# Substitutions in an antibody Fv against a sigma-70 region 4 protein

The target was the RNA polymerase sigma-70 region 4 domain-containing protein from Poribacteria bacterium.

Target sequence (residues cited without a chain prefix): MTDSTTTRLAEADETMAHVKQAVAELSPKQKQVFILRYYQDLALREIGEVMGLQIGTIKSHLFNALRNLRQLLADYVQI

Starting Fv (VH and VL each numbered sequentially): VH: QVQLVQSGAEVKKPGSSVKVSCKASGGSSLLARISWVRQAPGQGLEWMGSIRPLTKTANYAQKFQGRVTITADESTSTAYMELSSLRSEDTAVYYCARDELGEEEHWGQGTLVTVSS VL: DIQMTQSPSSVSASVGDRVTITCRASQGIDTVLNWYQQKPGKAPKLLIYAASTLNSGVPSRFSGSGSGTDFTLTISSLQPEDFATYYCQQEYGRITFGQGTKVEIK

Folding the sequences together gives this model.
Amino acid sequence: MTDSTTTRLAEADETMAHVKQAVAELSPKQKQVFILRYYQDLALREIGEVMGLQIGTIKSHLFNALRNLRQLLADYVQI
Amino acid sequence: QVQLVQSGAEVKKPGSSVKVSCKASGGSSLLARISWVRQAPGQGLEWMGSIRPLTKTANYAQKFQGRVTITADESTSTAYMELSSLRSEDTAVYYCARDELGEEEHWGQGTLVTVSS
Amino acid sequence: DIQMTQSPSSVSASVGDRVTITCRASQGIDTVLNWYQQKPGKAPKLLIYAASTLNSGVPSRFSGSGSGTDFTLTISSLQPEDFATYYCQQEYGRITFGQGTKVEIK
Repeated sequence: MTDSTTTRLAEADETMAHVKQAVAELSPKQKQVFILRYYQDLALREIGEVMGLQIGTIKSHLFNALRNLRQLLADYVQI
Repeated sequence: QVQLVQSGAEVKKPGSSVKVSCKASGGSSLLARISWVRQAPGQGLEWMGSIRPLTKTANYAQKFQGRVTITADESTSTAYMELSSLRSEDTAVYYCARDELGEEEHWGQGTLVTVSS
Repeated sequence: DIQMTQSPSSVSASVGDRVTITCRASQGIDTVLNWYQQKPGKAPKLLIYAASTLNSGVPSRFSGSGSGTDFTLTISSLQPEDFATYYCQQEYGRITFGQGTKVEIK
């Protein structure tokens, strides 16, 4: 028997594990841009400075990363 | 549907601190970003900082660096903004806003903080 | 920080008018620009993101254009509910807002 706080913490941990697994399956460039943007909260300019990439390339990597993540996480959102 | 509910209005003396809360109901906090934006009476919008609750990574506007602290408690789905060393020019409405990976952006109702002696 | 300068500061207009608001960035920001609408006593509402993409539920009379440093928000036929203050906002660097443009009834 679990209380609601314990149950919520367990569900959050499981969801984080699925997201981390999906991110690990991205291509190297997609993964790095995604982590810098959504984990480390770098602005697009800062990502460009760190990776030596043009803004258009960064936007393309983010677009492809998001598309792939939606596919990878679709089954877990619909549980 | 995501809703953001902020703590109530506060009246503070100069030199003190204020901590405003922002509780999200509905939706997931996964990959969310919580931002804090203030608006002084008759003035425009001013971004103060943001936090990624997943990693607890916070970023601050240079103007507020050293005076603002943004935190998040995932167990209660609540974010906090604390502003220290208050002055009269900090009198403003303080908004929280939440955006998430490809999701609609949501705003709290605003919290009026009045700083007067 | 990247400064965002809006013009005009205010515009007085009638229902049915075409209203144009401009926003200039102090450096190139590509298309990483949003437009917000704010009514008195209310939180801001996102209208347009990525310079020209309408947010869900926003009427088609709103449109955005521009890239680099110069951006425009257009309301093709002003409606009574459009009297508000409009802000541009960039996310290319650390978030900054323009100072706002108030659209008021003539």

The structures and binding effects described here, however plausible, were computed rather than measured.

1. The first design combined VH R52Y and VL R94Y. VH R52 had packed against target Y38 and formed a salt bridge with D41, but lay near the like-charged R37; VL R94 had grazed A43 and E46. This variant was predicted to outperform the starting Fv and became the incumbent. VH Y52 hydrogen-bonded to R37 and packed against R37, Y38 and D41, while a shifted pose brought VH L31 onto L66 and L69. Relief of charge repulsion probably helped, although neither substitution was tested alone.

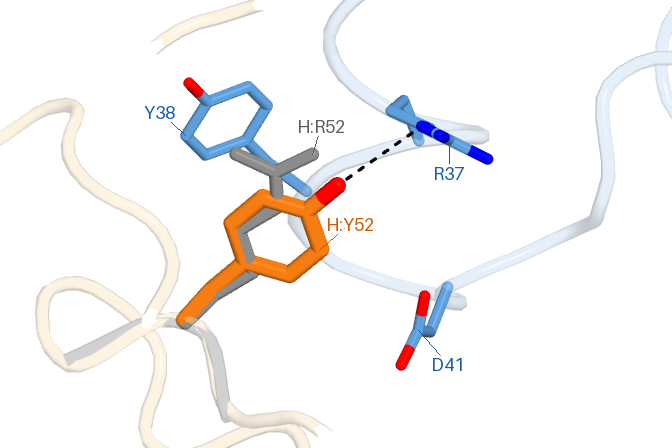
VH R52Y beside target R37, Y38 and D41, with the old binder laid onto the new pose (old side chain gray, new orange, target residues blue). Throughout, dashed lines are the polar contacts of just the one model drawn; the discussion ignores those that don't recur across predictions.

2. VH E103P replaced a glutamate that brushed F63, and VL D30N an aspartate resting against I55. The predicted interaction suffered, and the incumbent stayed. VH P103 made no stable contact, VL N30 still met I55, and VH Y52 lost its packing against D41. Proline may have constrained CDR-H3, or the loss of negative charge may have been unfavorable.

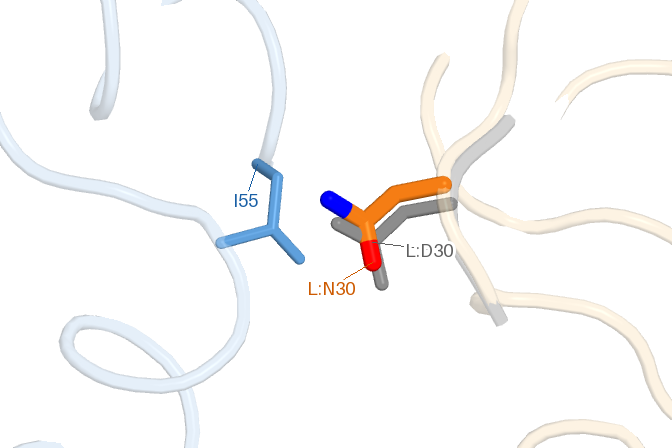
VL D30N beside target I55.

3. VH L30I and VH R33K altered a leucine lying against V77 and an arginine close to R37. Together they left predicted binding about as it was and were not kept. VH I30 retained the V77 contact and VH K33 still placed a positive charge near R37, so the chemistry had probably changed too little to matter.

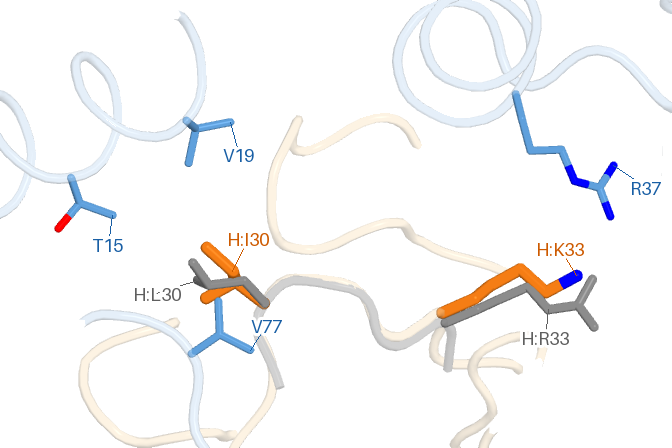
VH L30I and VH R33K with target T15, V19, R37 and V77.

4. VH Y52N removed the ring contacting R37, Y38 and D41, while VH L54F enlarged a residue touching V19. The predicted result was a large setback, and both were discarded. No reliable pose emerged, so lost tyrosine packing and crowding by phenylalanine remained conjectures.

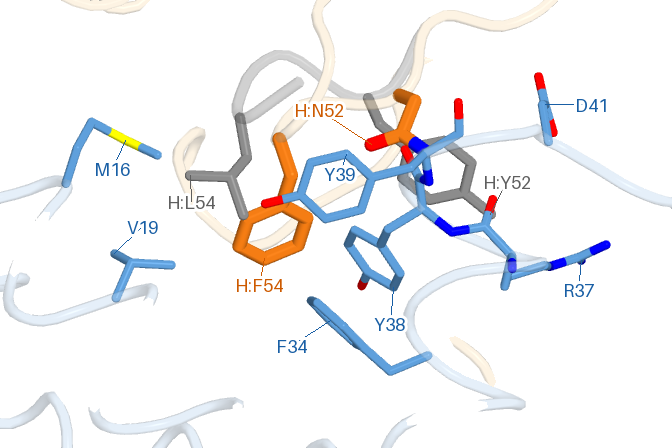
VH Y52N and VH L54F laid onto the earlier design's pose, near target V19, R37, Y38 and D41.

5. VH S50V and VH N59R changed two neighbors of D41, which the serine had skimmed and the asparagine had packed against. This design roughly matched the incumbent in predicted binding and did not replace it. VH R59 formed a salt bridge with D41 and hydrogen bonds to the Q40 and D41 backbones. Packing lost elsewhere, at R37, Y38 and F63, may have offset those gains.

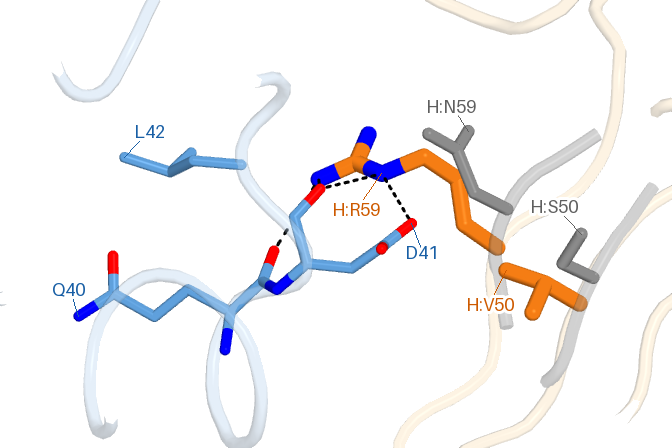
VH S50V and VH N59R with target Q40, D41 and L42.

6. VH Y52E put an acid in place of the tyrosine bonded to R37, and VH N59G removed a side chain lying against D41. The computed interaction suffered severely, leaving the incumbent in place. The pose was too uncertain to interpret. Any attraction between glutamate and R37 may have been outweighed by loss of the ring or by glycine's flexibility.

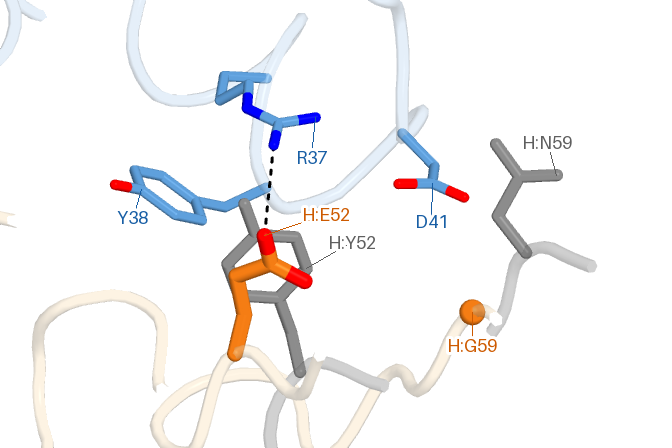
VH Y52E and VH N59G with target R37, Y38 and D41.

7. VL E91I, VL Y92I and VL G93Y rewrote part of CDR-L3. The glutamate had formed a salt bridge with R37, the tyrosine had packed against R45 and I55, and the glycine had grazed A43 and R45. The substitutions reduced predicted binding and were dropped. VL I92 preserved the packing and VL Y93 added more, but VL I91 could not pair with R37, making the missing salt bridge a likely cause.

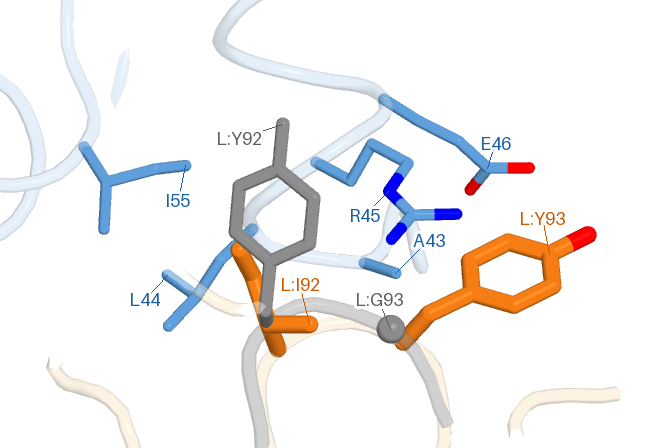
VL Y92I and VL G93Y with target A43, L44, R45, E46 and I55.

8. VH T55S trimmed a threonine that hydrogen-bonded to the Y38 backbone and touched Y38 and Y39; VH E100I replaced a salt-bridge partner of R70. The prediction was an improvement, and this design became the incumbent. VH S55 kept the hydrogen bond, while VH I100 only brushed L66 and R70. VH L54 gained packing against M16 and F34, and VH S28 bonded to the Q78 backbone, suggesting that the benefit came from resettled loops.

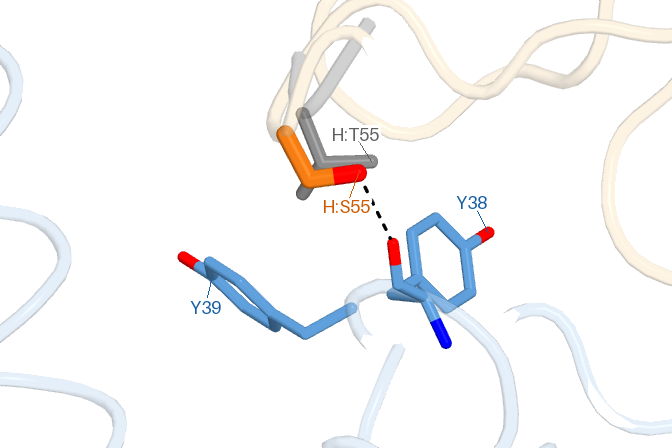
VH T55S beside target Y38 and Y39.

9. VH S28Q, VH L31W and VH Y52H came together. The serine had contacted Q78 and I79, the leucine had nestled among L66, L69 and I79, and the tyrosine had engaged R37, Y38 and D41. The variant was predicted to fall far short of the incumbent and was set aside. It had no dependable pose, but tryptophan may have been too bulky, and histidine a poor stand-in for tyrosine.

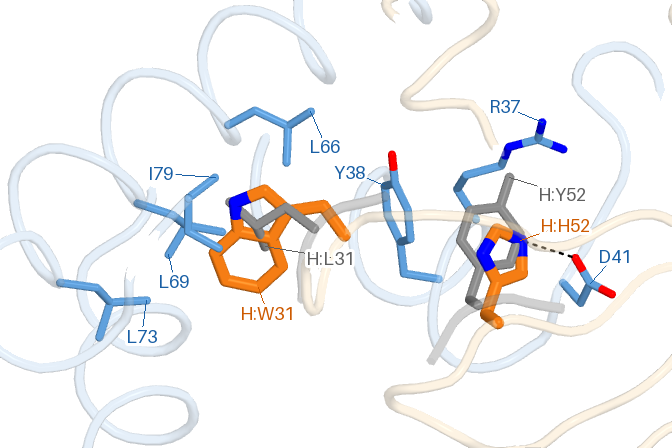
VH L31W and VH Y52H with target R37, Y38, D41, L66, L69 and I79.

10. VH L31F and VH L54W made two leucines aromatic, the first facing L66, L69 and I79, the second M16, V19, F34 and Y39. The modelled interaction suffered greatly, and the incumbent stood. Both rings found hydrophobic partners, but the VH 31 backbone lost its hydrogen bond to Y38, and VH Y52 lost its hold on R37. The added bulk probably displaced the loops.

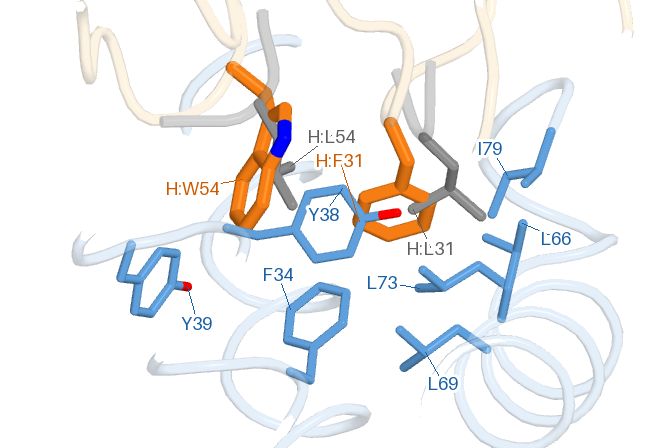
VH L31F and VH L54W with target F34, Y38, Y39, L66, L69 and I79.

11. VH L31I reshaped the side chain against L66, L69 and I79, and VH A58L enlarged one that scarcely reached D41. The pair sharply reduced predicted binding and was rejected. VH I31 touched F34, Y38, L66 and I79 but not L69, while VH N59 lost its backbone hydrogen bond to D41. Altered branching or a disturbed CDR-H2 may have contributed, though the contacts did not explain so large a loss.

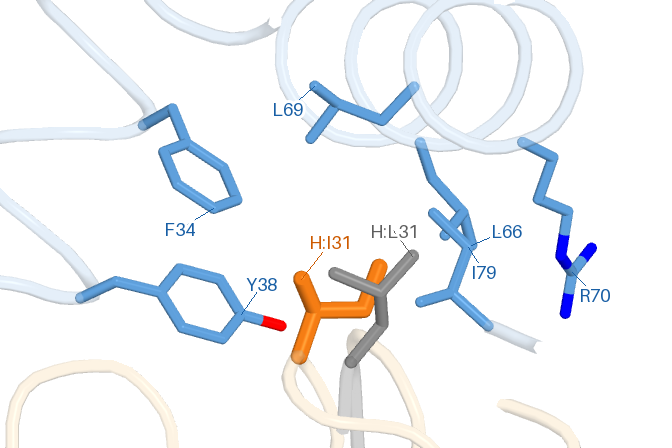
VH L31I among target F34, Y38, L66, L69 and I79.

12. VH L54M changed the leucine against M16, V19, F34 and Y39, and VH S55D the serine bonded to the Y38 backbone. The computed outcome was a major setback, so neither was retained. No trustworthy pose was obtained; a charge beside the target backbone and hydrophobic surface may have been costly.

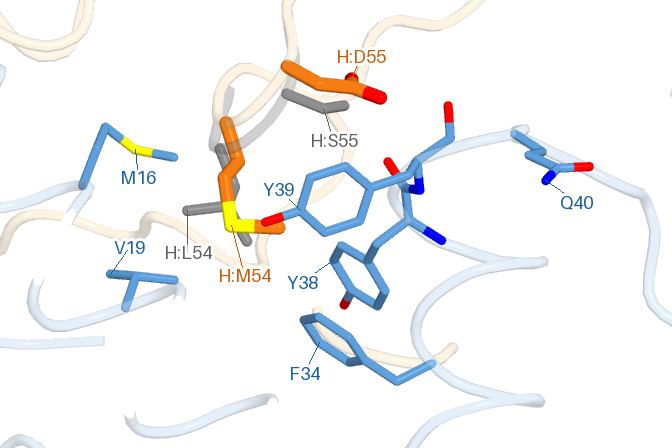
VH L54M and VH S55D with target M16, V19, F34, Y38 and Y39.

13. VH S28D replaced a serine contacting Q78 and I79, and VH L30Y a leucine against V77 and I79. Predicted binding approximately equalled that of the incumbent, which remained. VH D28 formed a salt bridge with R70, and VH Y30 lay against T15, M16 and V77. These gains apparently balanced the contacts given up at Q78 and I79.

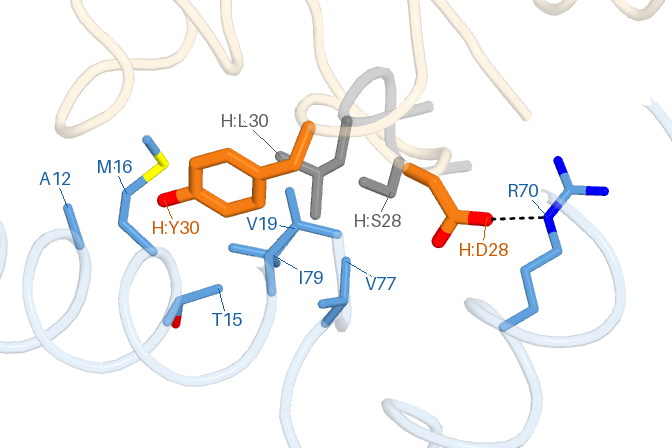
VH S28D and VH L30Y with target T15, M16, R70, V77 and I79.

14. VH T57S shortened a threonine that bonded to the Y39 backbone and packed against Y39 and D41; VL Y94V replaced a tyrosine touching A43 and bonded to E46. The predicted interaction was essentially unaffected, and the incumbent was kept. VH S57 preserved the backbone bond and added one to D41, whereas VL V94 only grazed A43. The E46 bond seemed either dispensable or compensated.

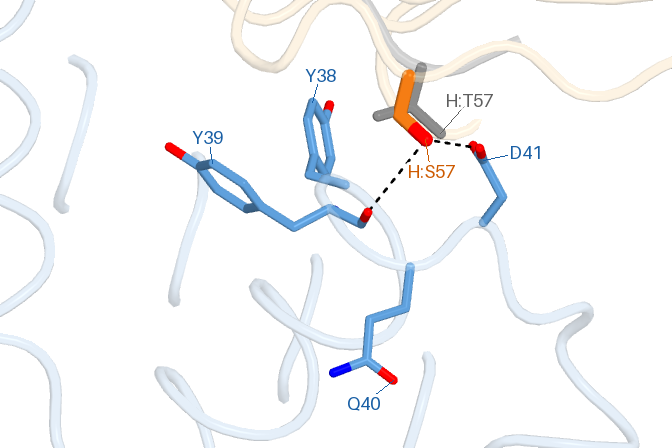
VH T57S beside target Y38, Y39, Q40 and D41.

15. VH L54I was combined with VL E91D and VL G93D. The leucine had contacted M16, V19, F34 and Y39, the glutamate had paired with R37, and the glycine had skimmed A43. These substitutions boosted predicted binding, giving a new incumbent. VH I54 exchanged M16 for Y38, VL D91 kept the R37 salt bridge, and VL D93 formed another with R45. That added charge pair was a plausible contributor, though its effect was not isolated.

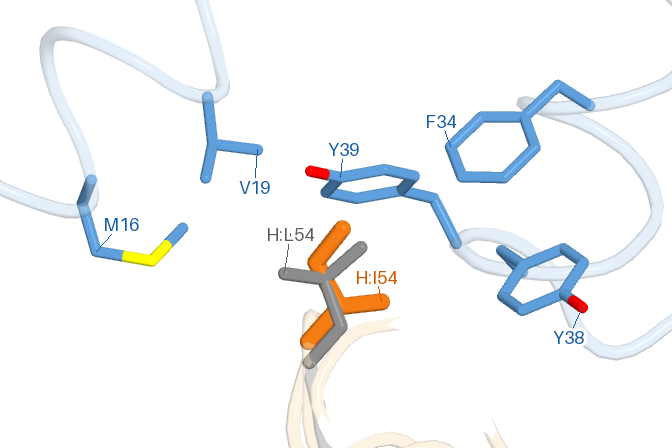
VH L54I among target M16, V19, F34, Y38 and Y39.

16. VH S55V removed the hydroxyl bonded to the Y38 backbone, and VL V32Q lengthened a residue against L44 and K59. The predicted effect was a severe setback, and both were dropped. VL Q32 gained a hydrogen bond to K59, but VH V55 could only pack against Y38 and Y39, and VH T57 switched its bond from Y39 to Y38. Losing the hydroxyl may have unsettled CDR-H2.

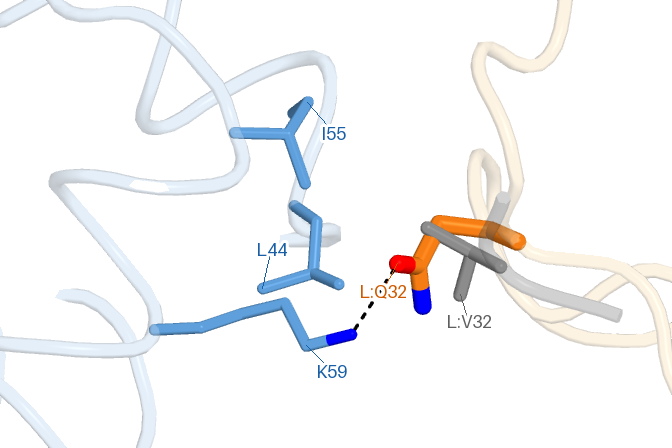
VL V32Q beside target L44, I55 and K59.

17. VH A32L, VH S55T and VH E104D changed an alanine grazing Y38, the serine bonded to the Y38 backbone, and a glutamate paired with R70. This design greatly underperformed the incumbent in predicted binding and was not adopted. VH D104 kept the salt bridge, but VH T55 lacked the hydrogen bond. VH L32 pressed against Y38 and L66, while VH L31 lost contacts with both. Since threonine had been tolerated at VH 55 earlier, crowding by VH L32 was the likelier cause.

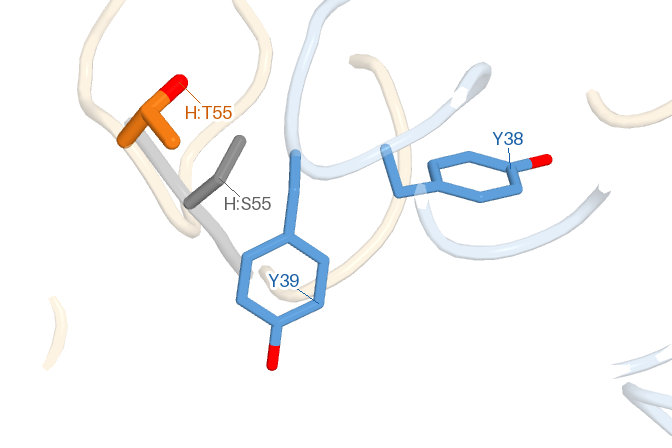
VH S55T beside target Y38 and Y39.

Design 15 was the best overall and was predicted to bind far better than the starting Fv. It carried VH R52Y, VH L54I, VH T55S, VH E100I, VL E91D, VL G93D and VL R94Y.

Final sequence: VH: QVQLVQSGAEVKKPGSSVKVSCKASGGSSLLARISWVRQAPGQGLEWMGSIYPISKTANYAQKFQGRVTITADESTSTAYMELSSLRSEDTAVYYCARDILGEEEHWGQGTLVTVSS VL: DIQMTQSPSSVSASVGDRVTITCRASQGIDTVLNWYQQKPGKAPKLLIYAASTLNSGVPSRFSGSGSGTDFTLTISSLQPEDFATYYCQQDYDYITFGQGTKVEIK

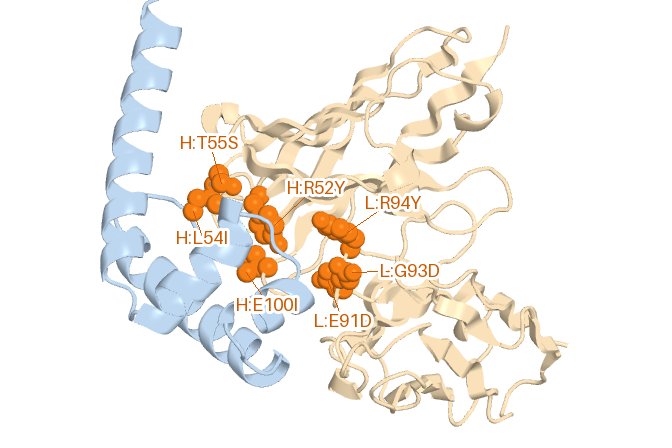
The final complex, with the target pale blue, the binder pale orange and side chains that differ from the start as orange spheres.

The predictions favored medium-sized aliphatic side chains on the target's hydrophobic surface: leucine at VH 31 against F34, L66, L69 and I79, and isoleucine or leucine at VH 54 against V19, F34 and Y39. VH L101, never varied, covered L62, F63 and L66. Along target residues 37 to 41, they favored tyrosine at VH 52 and small hydroxyl side chains at VH 55 and VH 57 that bonded to the backbone. Acids at VL 91, VL 93 and VH 104 complemented R37, R45 and R70, while the VL 92 backbone paired with L44 and R45.

Because substitutions were always made in groups, these preferences remained inferences. The predictions disfavored designs that replaced VH L31 or VH Y52, put aromatics at VH 54, removed the VH 55 hydroxyl or the VL 91 charge, or enlarged VH A32, even where new contacts appeared.